The target is a cytochrome from Sesamum, possibly a single domain of it.

Target sequence: MGAESKVFTHSQVSAHNTSEDCWVIINAKVYNVTNYLNDHPGGDEVLLAAAGKDASEEFEDVGHGSAARLMLDEFYVGEIDPSIKLAMKIGDTTLGPIKERKVEVDK

Starting antibody Fv, numbered sequentially along each chain: VH: QVQLQQSGAELARPGASVKLSCKASGYTSTRYVNSWVKQRTGQGLEWIGENDPYRGEQYHNEKFRGKATLTADKSSSTAYVQLSSLTSEDSAVYFCARLDRRGTSIYWGQGTLVTVSA VL: DVLMTQTPLSLPVSLGDQASISCRSSQSLNDILVGLLLEWYLQKPGQSPKLLIYKASNRASGVPDRFSGSGSGTDFTLKISRVEAEDLGVYYCFQALGETPTFGGGTKLEIK

In silico complex, binder last:
């Protein structure tokens, strides 16, 4: 059995919160963007502000297209547990909509 | 290496539609995004849009909204652009390109000439 | 949309000259994660565009080291240290910013 994608807790990701060791969470996926920051002066402000945190809203507010998303995928290191992510969202001072999954069975 | 082979030249009348194809070969197992670029004779390059069948997402230049429809057939590694309601302004060479996994367009097709004349 | 302005529109040179082409974006590419999705292409007559530079300063595979890219923010430059006949054609900058990538207007490099 080959290695599966790793699943991280939020606290595991939050430990990676410096410019020399920078992880971010975007749409439940975890990215090690340390080398990206070092190579992109002036483009690193959004990622540094989000170091060790969930930056999904910030990432989507920019309006990134396919090229940016493909490039980000090179830094992928794993996933956030969806149940842990939901719990952390509830713990914030802002309540977002509860994620509702509708599974449509089709042919 | 990846090769992008585009369909042959099209001659069409105003008001018609054409569907251009771009088939990738020599590379079968990576995730990819197809983009399309227009070039009128003696003019610059215009990005039309791109299709990411892996994410199910498409992005279009607003100028081409309603003009160009992008589709893909994953099983044949073929991308398509359909141009509708053709006018003389649509006469151009249309290039397909494929983004590599770093998000850069390093694979280009040879271009397809579309000529719209009454 | 991000407007990409190239200068000059035409750049006549002698073989062996240094050439410099400017590309300016209407908004900073640094404010988007990727100020890096600034690319340079060469299109020779009758050919498809070919990637020369990606992420503003990285040469694509097979591109001679006489080509170099630089810049950040809104100002980007392509330099050719010693122009050869095979370098003639139209150069385009391209930003893959966000959902609507755009090309610059092109710079024709030609023999004077």
């Amino acid at each position: 059995m080959g290695a599966e994608s790793k699943v991280f807790t939020h606290s595991q990701v939050s430990a990676h919160n410096t410019s020399e060791d920078c992880w971010v969470i975007i749409n439940a996926k975890v990215y090690n963007v340390t080398n990206y920051l070092n190579d992109h002066p002036g483009g690193d402000e959004v990622l540094l502000a989000a170091a060790g945190k969930d930056a999904s809203e910030e990432f989507e507010d920019v309006g990134h297209g396919s090229a940016a998303r493909l490039m980000l995928d090179e830094f992928y290191v794993g996933e956030i547990d969806p149940s842990i992510k939901l719990a952390m969202k509830i713990g914030d001072t802002t309540l977002g909509p509860i994620k509702e999954r509708k599974v449509e069975v089709d042919k | 290496q990846v090769q992008l082979q585009q369909s042959g030249a099209e001659l069409a009348r105003p008001g018609a539609s054409v569907k251009l194809s771009c088939k990738a070969s020599g590379y079968t197992s990576t995730r990819y995004v197809n983009s399309w670029v227009k070039q009128r004779t003696g003019q610059g390059l215009e990005w039309i849009g791109e299709n990411d069948p892996y994410r199910g997402e498409q992005y279009h230049n607003e100028k081409f909204r309603g003009k160009a429809t992008l589709t893909a057939d994953k099983s044949s590694s073929t991308a398509y652009v359909q141009l509708s309601s053709l006018t003389s302004e649509d006469s151009a060479v249309y290039f397909c390109a494929r983004l590599d996994r770093r998000g850069t367009s390093i694979y280009w097709g040879q271009g397809t000439l579309v000529t719209v004349s009454a | 949309d991000v407007l990409m302005t190239q200068t000059p529109l035409s750049l006549p040179v002698s073989l062996g000259d240094q050439a410099s082409i400017s590309c300016r974006s209407s908004q900073s590419l640094n404010d988007i994660l990727v100020g890096l999705l600034l690319e340079w292409y060469l299109q020779k007559p009758g050919q498809s565009p070919k990637l020369l530079i990606y992420k503003a300063s990285n040469r694509a595979s097979g591109v001679p080291d006489r080509f170099s890219g630089s810049g950040s923010g809104t100002d980007f430059t392509l330099k050719i240290s010693r122009v050869e006949a095979e370098d003639l054609g139209v150069y385009y900058c391209f930003q893959a910013l966000g959902e609507t990538p755009t090309f610059g207007g092109g710079t024709k490099l030609e023999i004077k």

All structures and outcomes here are computed predictions, and none comes from an experiment.

## Variant 1: light-chain 99

The first swap is light-chain E99->R, in CDR-L3. The starting design, the initial baseline, cannot be placed reliably on the target, so the glutamate has no known partners. In silico the variant performs on a par with it and is dropped. Reversing the charge leaves the placement just as uncertain.

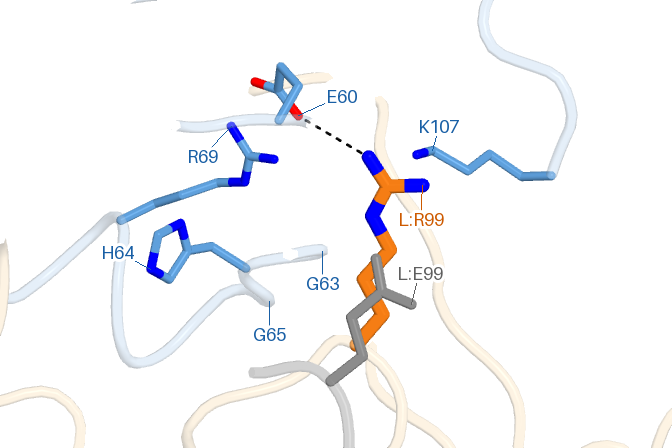
Light-chain E99->R with target G63, H64, G65 and R69, showing the old side chain in gray, the new in orange and the target in blue. In every panel, a dashed line is a polar contact in that particular model; only those that persist from model to model count as bonds in the text.

## Variant 2: heavy-chain 50

Heavy-chain E50->T replaces a CDR-H2 glutamate, also without assignable contacts, with a shorter, neutral residue. It underperforms in silico, and E50 stays. The complex remains too uncertain for contacts to explain why.

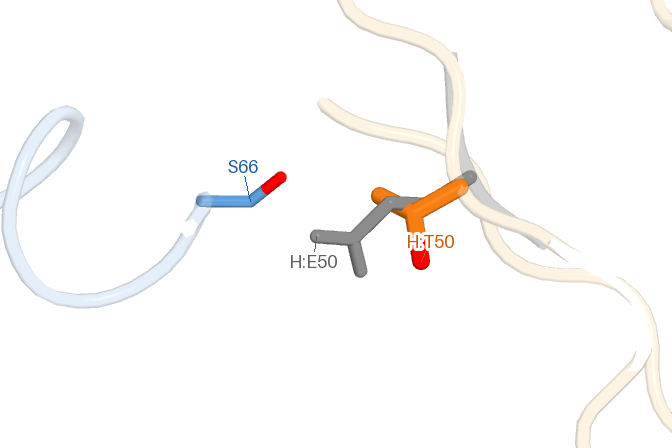
Heavy-chain E50->T with target S66, the old binder overlaid on the new pose.

## Variant 3: both CDR3 loops

Heavy-chain G103->L / light-chain G98->T adds side chains at two glycines whose surroundings are still unresolved. The pair outperforms the baseline in silico and replaces it.

A credible pose now emerges. Heavy-chain L103 rests against target M71, a natural hydrophobic pairing, while light-chain T98 grazes the target's V62 to G65 stretch. Added contact and less flexible loops may both help, though neither swap can be credited separately.

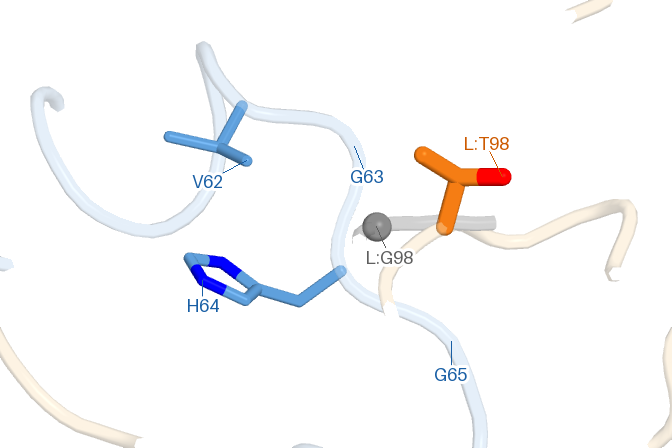
Light-chain G98->T with target V62, G63, H64 and G65.

## Variant 4: light-chain 32

Light-chain I32->F alters a CDR-L1 residue lying against target V46 and L47. This variant outperforms the baseline by a wide margin in silico and is carried forward.

F32 keeps V46, reaches target A55, E58 and F59, and forms a backbone hydrogen bond to target H40. Neighboring light-chain L33 gains contact with target V33 and L72. The broad, flat ring probably fills this largely nonpolar site better than isoleucine and helps seat the loop.

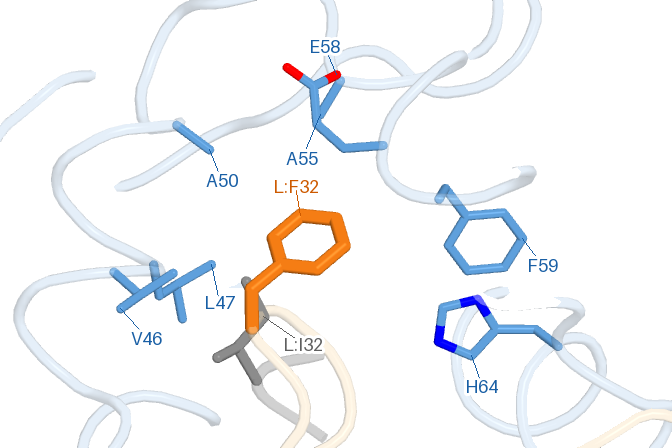
Light-chain I32->F with target V46, L47, A55, E58 and F59.

## Variant 5: CDR-H1 and CDR-L1

The swaps are heavy-chain Y32->V / light-chain D31->N / light-chain V34->G. The tyrosine only brushes target L70, and the aspartate lies against target H64 and hydrogen-bonds to it. The valine contacts target A68 and M71, with a backbone hydrogen bond to target H40.

The combination badly underperforms in silico and is discarded. The pose moves: light-chain N31 and G34 hydrogen-bond to target Y36 instead, and heavy-chain V32 has no lasting partner. Heavy-chain E50 also loses its packing and backbone bond with target S66. Stripping the side chain that covered A68 and M71 is one plausible cost among several.

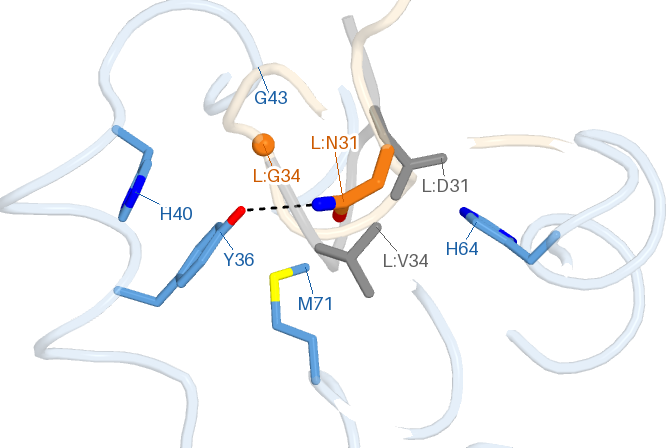
Light-chain V34->G / D31->N with target Y36, H40, H64 and M71, the old binder overlaid on the new pose.

## Variant 6: CDR-H2, CDR-H3 and CDR-L1

In heavy-chain Y59->E / heavy-chain L99->E / light-chain F32->I, the outgoing tyrosine touches target S66, the leucine target A67 and L70, and the phenylalanine target V46, A55, E58 and F59. The result falls far short of the baseline in silico and is not kept.

No dependable pose survives. Undoing the earlier aromatic gain probably hurts, and acidic side chains may be poorly suited to these uncharged contacts.

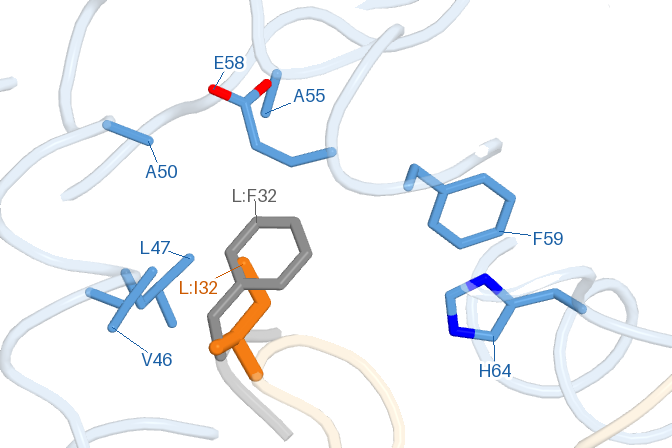
Light-chain F32->I with target V46, L47, A55, E58 and F59.

## Variant 7: the three light-chain loops

Next comes light-chain L36->H / K55->I / E99->D. L36 has no regular partner, and K55 leans on target M71. E99 lies along target G63 and G65, bonding backbone to backbone with G63. In silico the variant heavily underperforms, leaving the baseline in place.

Light-chain D99 forms a salt bridge with target R69, but neither H36 nor I55 engages the target consistently. The binder shifts, weakening the contact of heavy-chain E50 with target S66 and separating light-chain L33 from target F59. The new charge pair apparently cannot offset these losses.

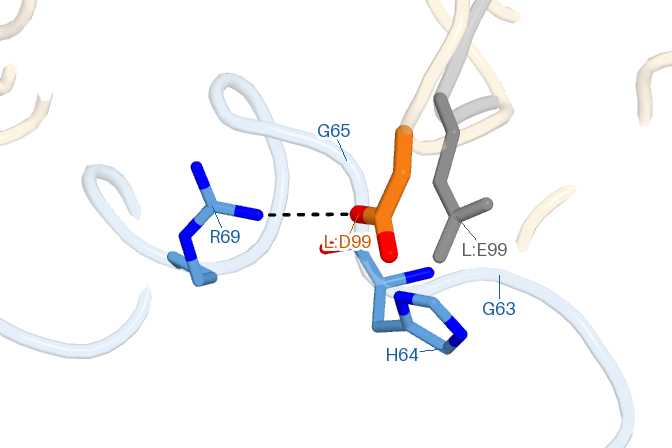
Light-chain E99->D with target G63, H64, G65 and R69.

## Variant 8: light-chain 33

Light-chain L33->F enlarges a residue that touches target I26, V33, F59 and L72 and makes a backbone hydrogen bond to target H40. The variant roughly matches the baseline in silico and is not adopted.

F33 meets target I26, A55, E58, F59 and H64, while light-chain F32 gives up A55 and E58. The adjacent rings seem to compete for one surface, so contact is traded more than added.

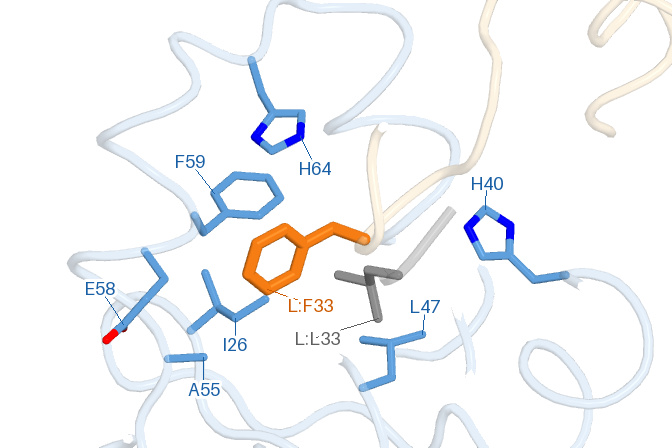
Light-chain L33->F with target I26, A55, E58, F59 and H64.

## Variant 9: light-chain 32

Light-chain F32->L puts an aliphatic side chain in place of the ring spanning target V46, A55, E58 and F59. It underperforms sharply in silico, so F32 remains.

Leucine reaches only target V46 and L47, as isoleucine did, and the backbone bond to target H40 disappears. Hydrophobicity alone seems insufficient without a ring extending toward A55 and E58.

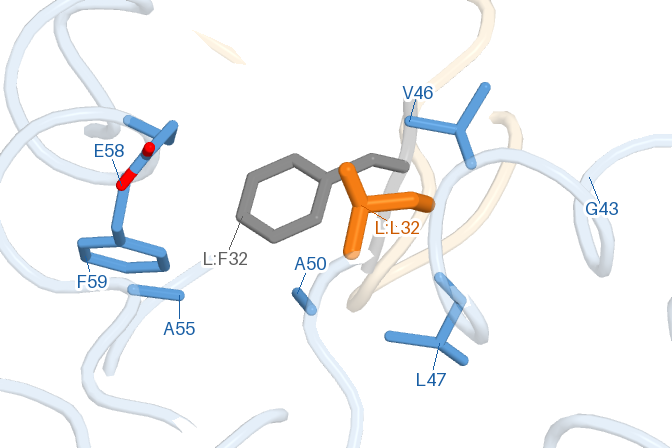
Light-chain F32->L with target V46, L47, A55, E58 and F59.

## Variant 10: CDR-H2 and CDR-L1

Heavy-chain E50->Y / light-chain D31->N / light-chain F32->A replaces the glutamate hydrogen-bonded to target S66, the aspartate bonded to target H64, and the ring against target F59. A large drop in silico rules the variant out.

The binder can no longer be placed with confidence. Alanine cannot fill the ring's space, and the other swaps may disrupt polar anchors, but their shares cannot be separated.

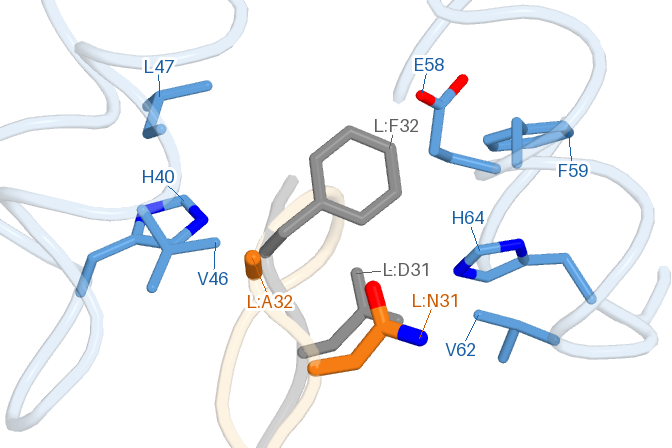
Light-chain F32->A / D31->N with target H40, V46, F59 and H64, the variant overlaid on the earlier design's pose.

## Variant 11: the CDR2 loops

Heavy-chain Y59->S / light-chain K55->Y changes residues that rest on target S66 and M71, respectively. The baseline stands, as this pair underperforms in silico.

Light-chain Y55 still meets M71, but heavy-chain S59 makes no persistent contact, and heavy-chain R55 stops leaning on target R69. Thinner coverage by CDR-H2 is a likely cause, although the loss of the lysine could also matter.

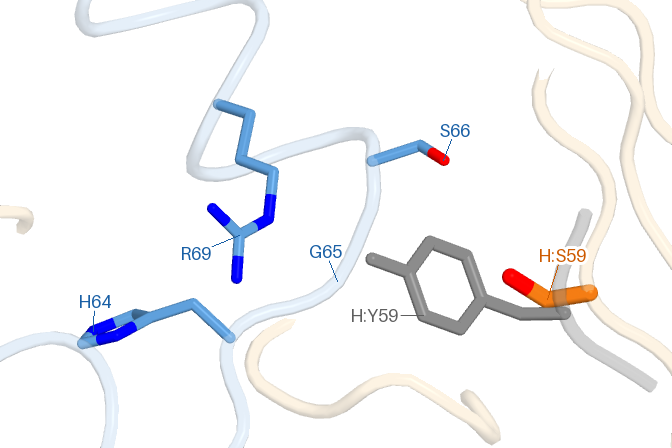
Heavy-chain Y59->S with target H64, G65, S66 and R69.

## Variant 12: heavy-chain 99

Heavy-chain L99->N introduces a polar amide where leucine sits against target A67 and L70. In silico it underperforms and is set aside.

N99 only skims L70, and a new hydrogen bond from heavy-chain Y59 to target R69 does not make up the difference. This nonpolar helix face probably prefers a hydrocarbon partner, since it offers an amide little in exchange for shedding water.

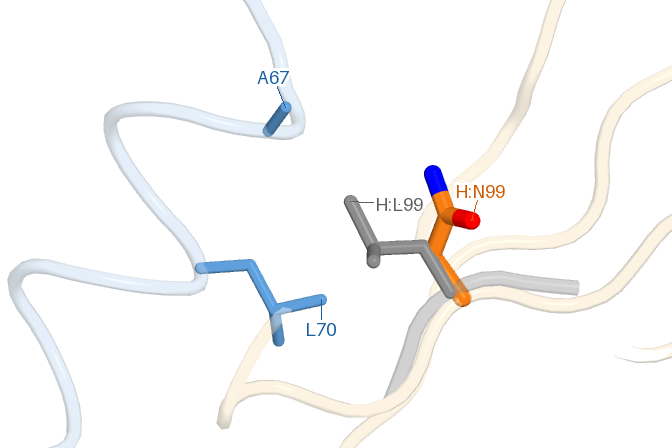
Heavy-chain L99->N with target A67 and L70.

## Variant 13: heavy-chain 100

Heavy-chain D100->I exchanges a charge for a hydrophobe at a position with only marginal contact to target L70. Performance in silico is essentially unchanged, and D100 is retained. Isoleucine is equally peripheral, which suggests that the position is too far out for added hydrophobicity to help.

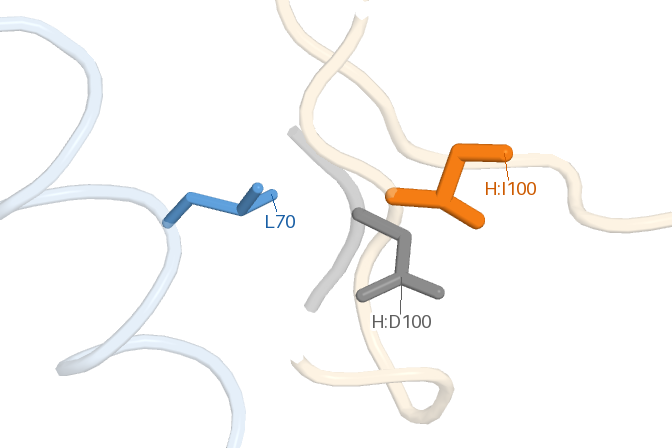
Heavy-chain D100->I with target L70.

## Variant 14: light-chain 32

Light-chain F32->R substitutes a long, cationic side chain for the ring touching target V46, A55, E58 and F59. It underperforms by a wide margin in silico and is rejected.

Arginine retains only V46 and forms no salt bridge with E58, while light-chain L33 loses target V33 and L72. Despite the nearby acid, the site appears to reward nonpolar packing over charge.

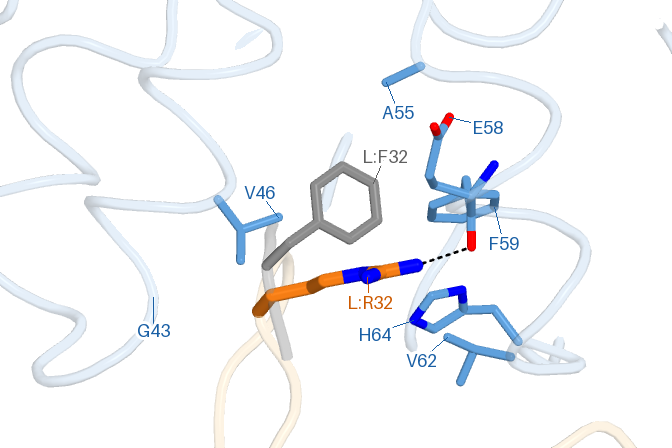
Light-chain F32->R with target V46, A55, E58 and F59.

## Variant 15: CDR-H1 and CDR-L1

This variant combines heavy-chain Y32->G / light-chain D31->E / light-chain F32->R. The original residues, in order, graze target L70, hydrogen-bond to target H64 and cover the target patch around F59. Against the baseline it greatly underperforms in silico, and none of the swaps is kept.

The pose becomes unreliable. The arginine is already costly by itself, so little can be concluded about the other two swaps.

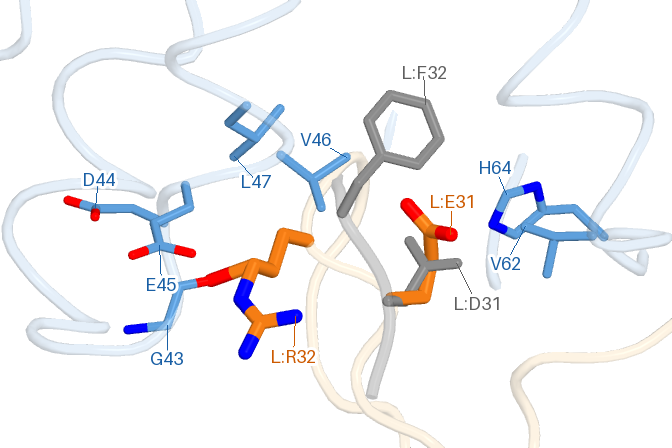
Light-chain F32->R / D31->E with target V46, L47, V62 and H64.

## Variant 16: CDR-L1 and CDR-L2

In light-chain G35->Q / L36->Y / K55->L, the glycine has a backbone hydrogen bond to target H40, the leucine has no stable partner, and the lysine touches target M71. The trio underperforms in silico and goes no further.

Q35 contacts target G43, and its backbone bonds to target Y36 instead. Light-chain Y36 finds no steady partner, and L55 leaves M71 for a faint contact with H40. Contacts appear elsewhere, including heavy-chain R101 against target E74, so the explanation is unclear, though a side chain at 35 may disturb the loop.

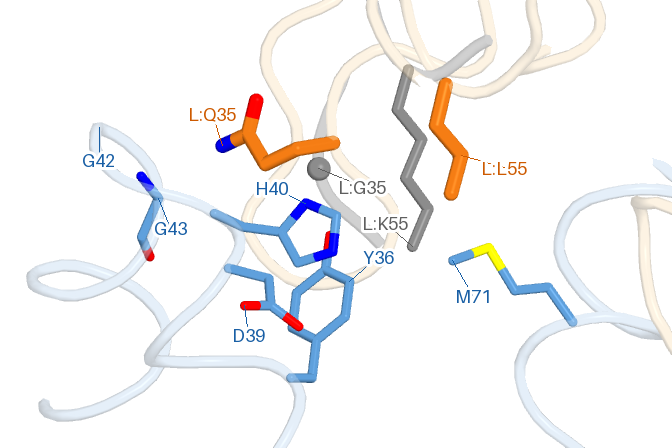
Light-chain G35->Q / K55->L with target Y36, H40, G43 and M71.

## Variant 17: light-chain 32 to 34

Light-chain F32->P / L33->F / V34->T rewrites the middle of CDR-L1. F32 covers target V46, A55, E58 and F59, L33 touches target I26, V33, F59 and L72, and V34 meets target A68 and M71. All three have backbone bonds to target H40. The variant outperforms the baseline in silico and succeeds it.

P32 keeps V46 and the H40 bond, while F33 spreads across target I26, L47, A55, E58, F59 and H64. T34 preserves the A68 and M71 contacts, its backbone now bonding to target Y36. Heavy-chain R102 gains a salt bridge with target E74, though light-chain K55 leaves M71.

Earlier replacements of F32 left the site without a ring. Here F33 supplies one, and compact proline may give it room while stiffening the loop. L33->F alone was neutral, so the gain seems to depend on its neighbors.

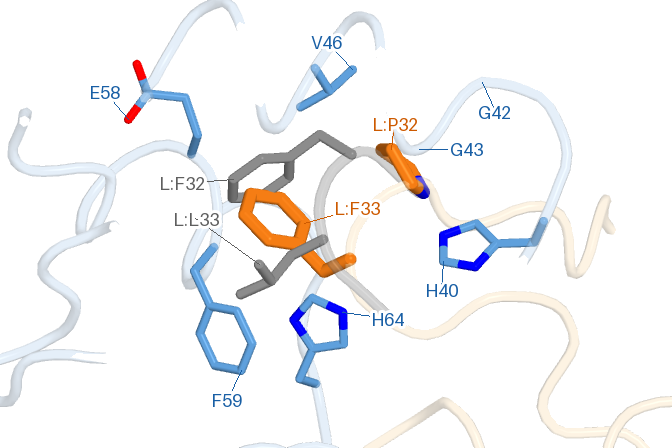
Light-chain L33->F / F32->P with target H40, V46, E58, F59 and H64.

## The resulting design

Variant 17 is the best overall and far outperforms the start in silico, with a moderately confident predicted interface. It carries heavy-chain G103->L and light-chain I32->P / L33->F / V34->T / G98->T.

Final sequence: VH: QVQLQQSGAELARPGASVKLSCKASGYTSTRYVNSWVKQRTGQGLEWIGENDPYRGEQYHNEKFRGKATLTADKSSSTAYVQLSSLTSEDSAVYFCARLDRRLTSIYWGQGTLVTVSA VL: DVLMTQTPLSLPVSLGDQASISCRSSQSLNDPFTGLLLEWYLQKPGQSPKLLIYKASNRASGVPDRFSGSGSGTDFTLKISRVEAEDLGVYYCFQALTETPTFGGGTKLEIK

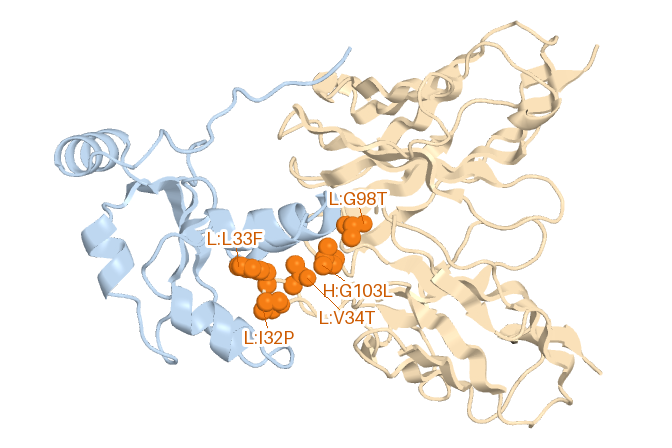
The whole final complex, with the target pale blue, the binder pale orange and side chains that differ from the start as orange spheres.

## What the target wants

Above all, the predictions favor an aromatic ring from CDR-L1 against target A55, E58 and F59. It can come from light-chain 32 or, in the best design, from 33 flanked by proline and threonine. A second ring adds no evident benefit.

They also favor nonpolar cover for target A67, A68, L70 and M71, supplied by leucines at heavy-chain 99 and 103 and a small branched residue at light-chain 34. Heavy-chain 100, at the margin, accepts either aspartate or isoleucine.

Polar contacts surround these patches in the final model. The CDR-L1 backbone bonds to target H40 and Y36, light-chain D31 to target H64, heavy-chain E50 to target S66, and the CDR-L3 backbone to target G63 and G65. Light-chain K55 pairs with target D39, and heavy-chain R31, R55 and R102 with target D73 or E74. These look worth preserving, as does heavy-chain Y59 against S66, although most are not tested individually.

The predictions disfavor leaving the aromatic site without a ring, placing polar residues at heavy-chain 99, and gaining a salt bridge at the expense of established packing.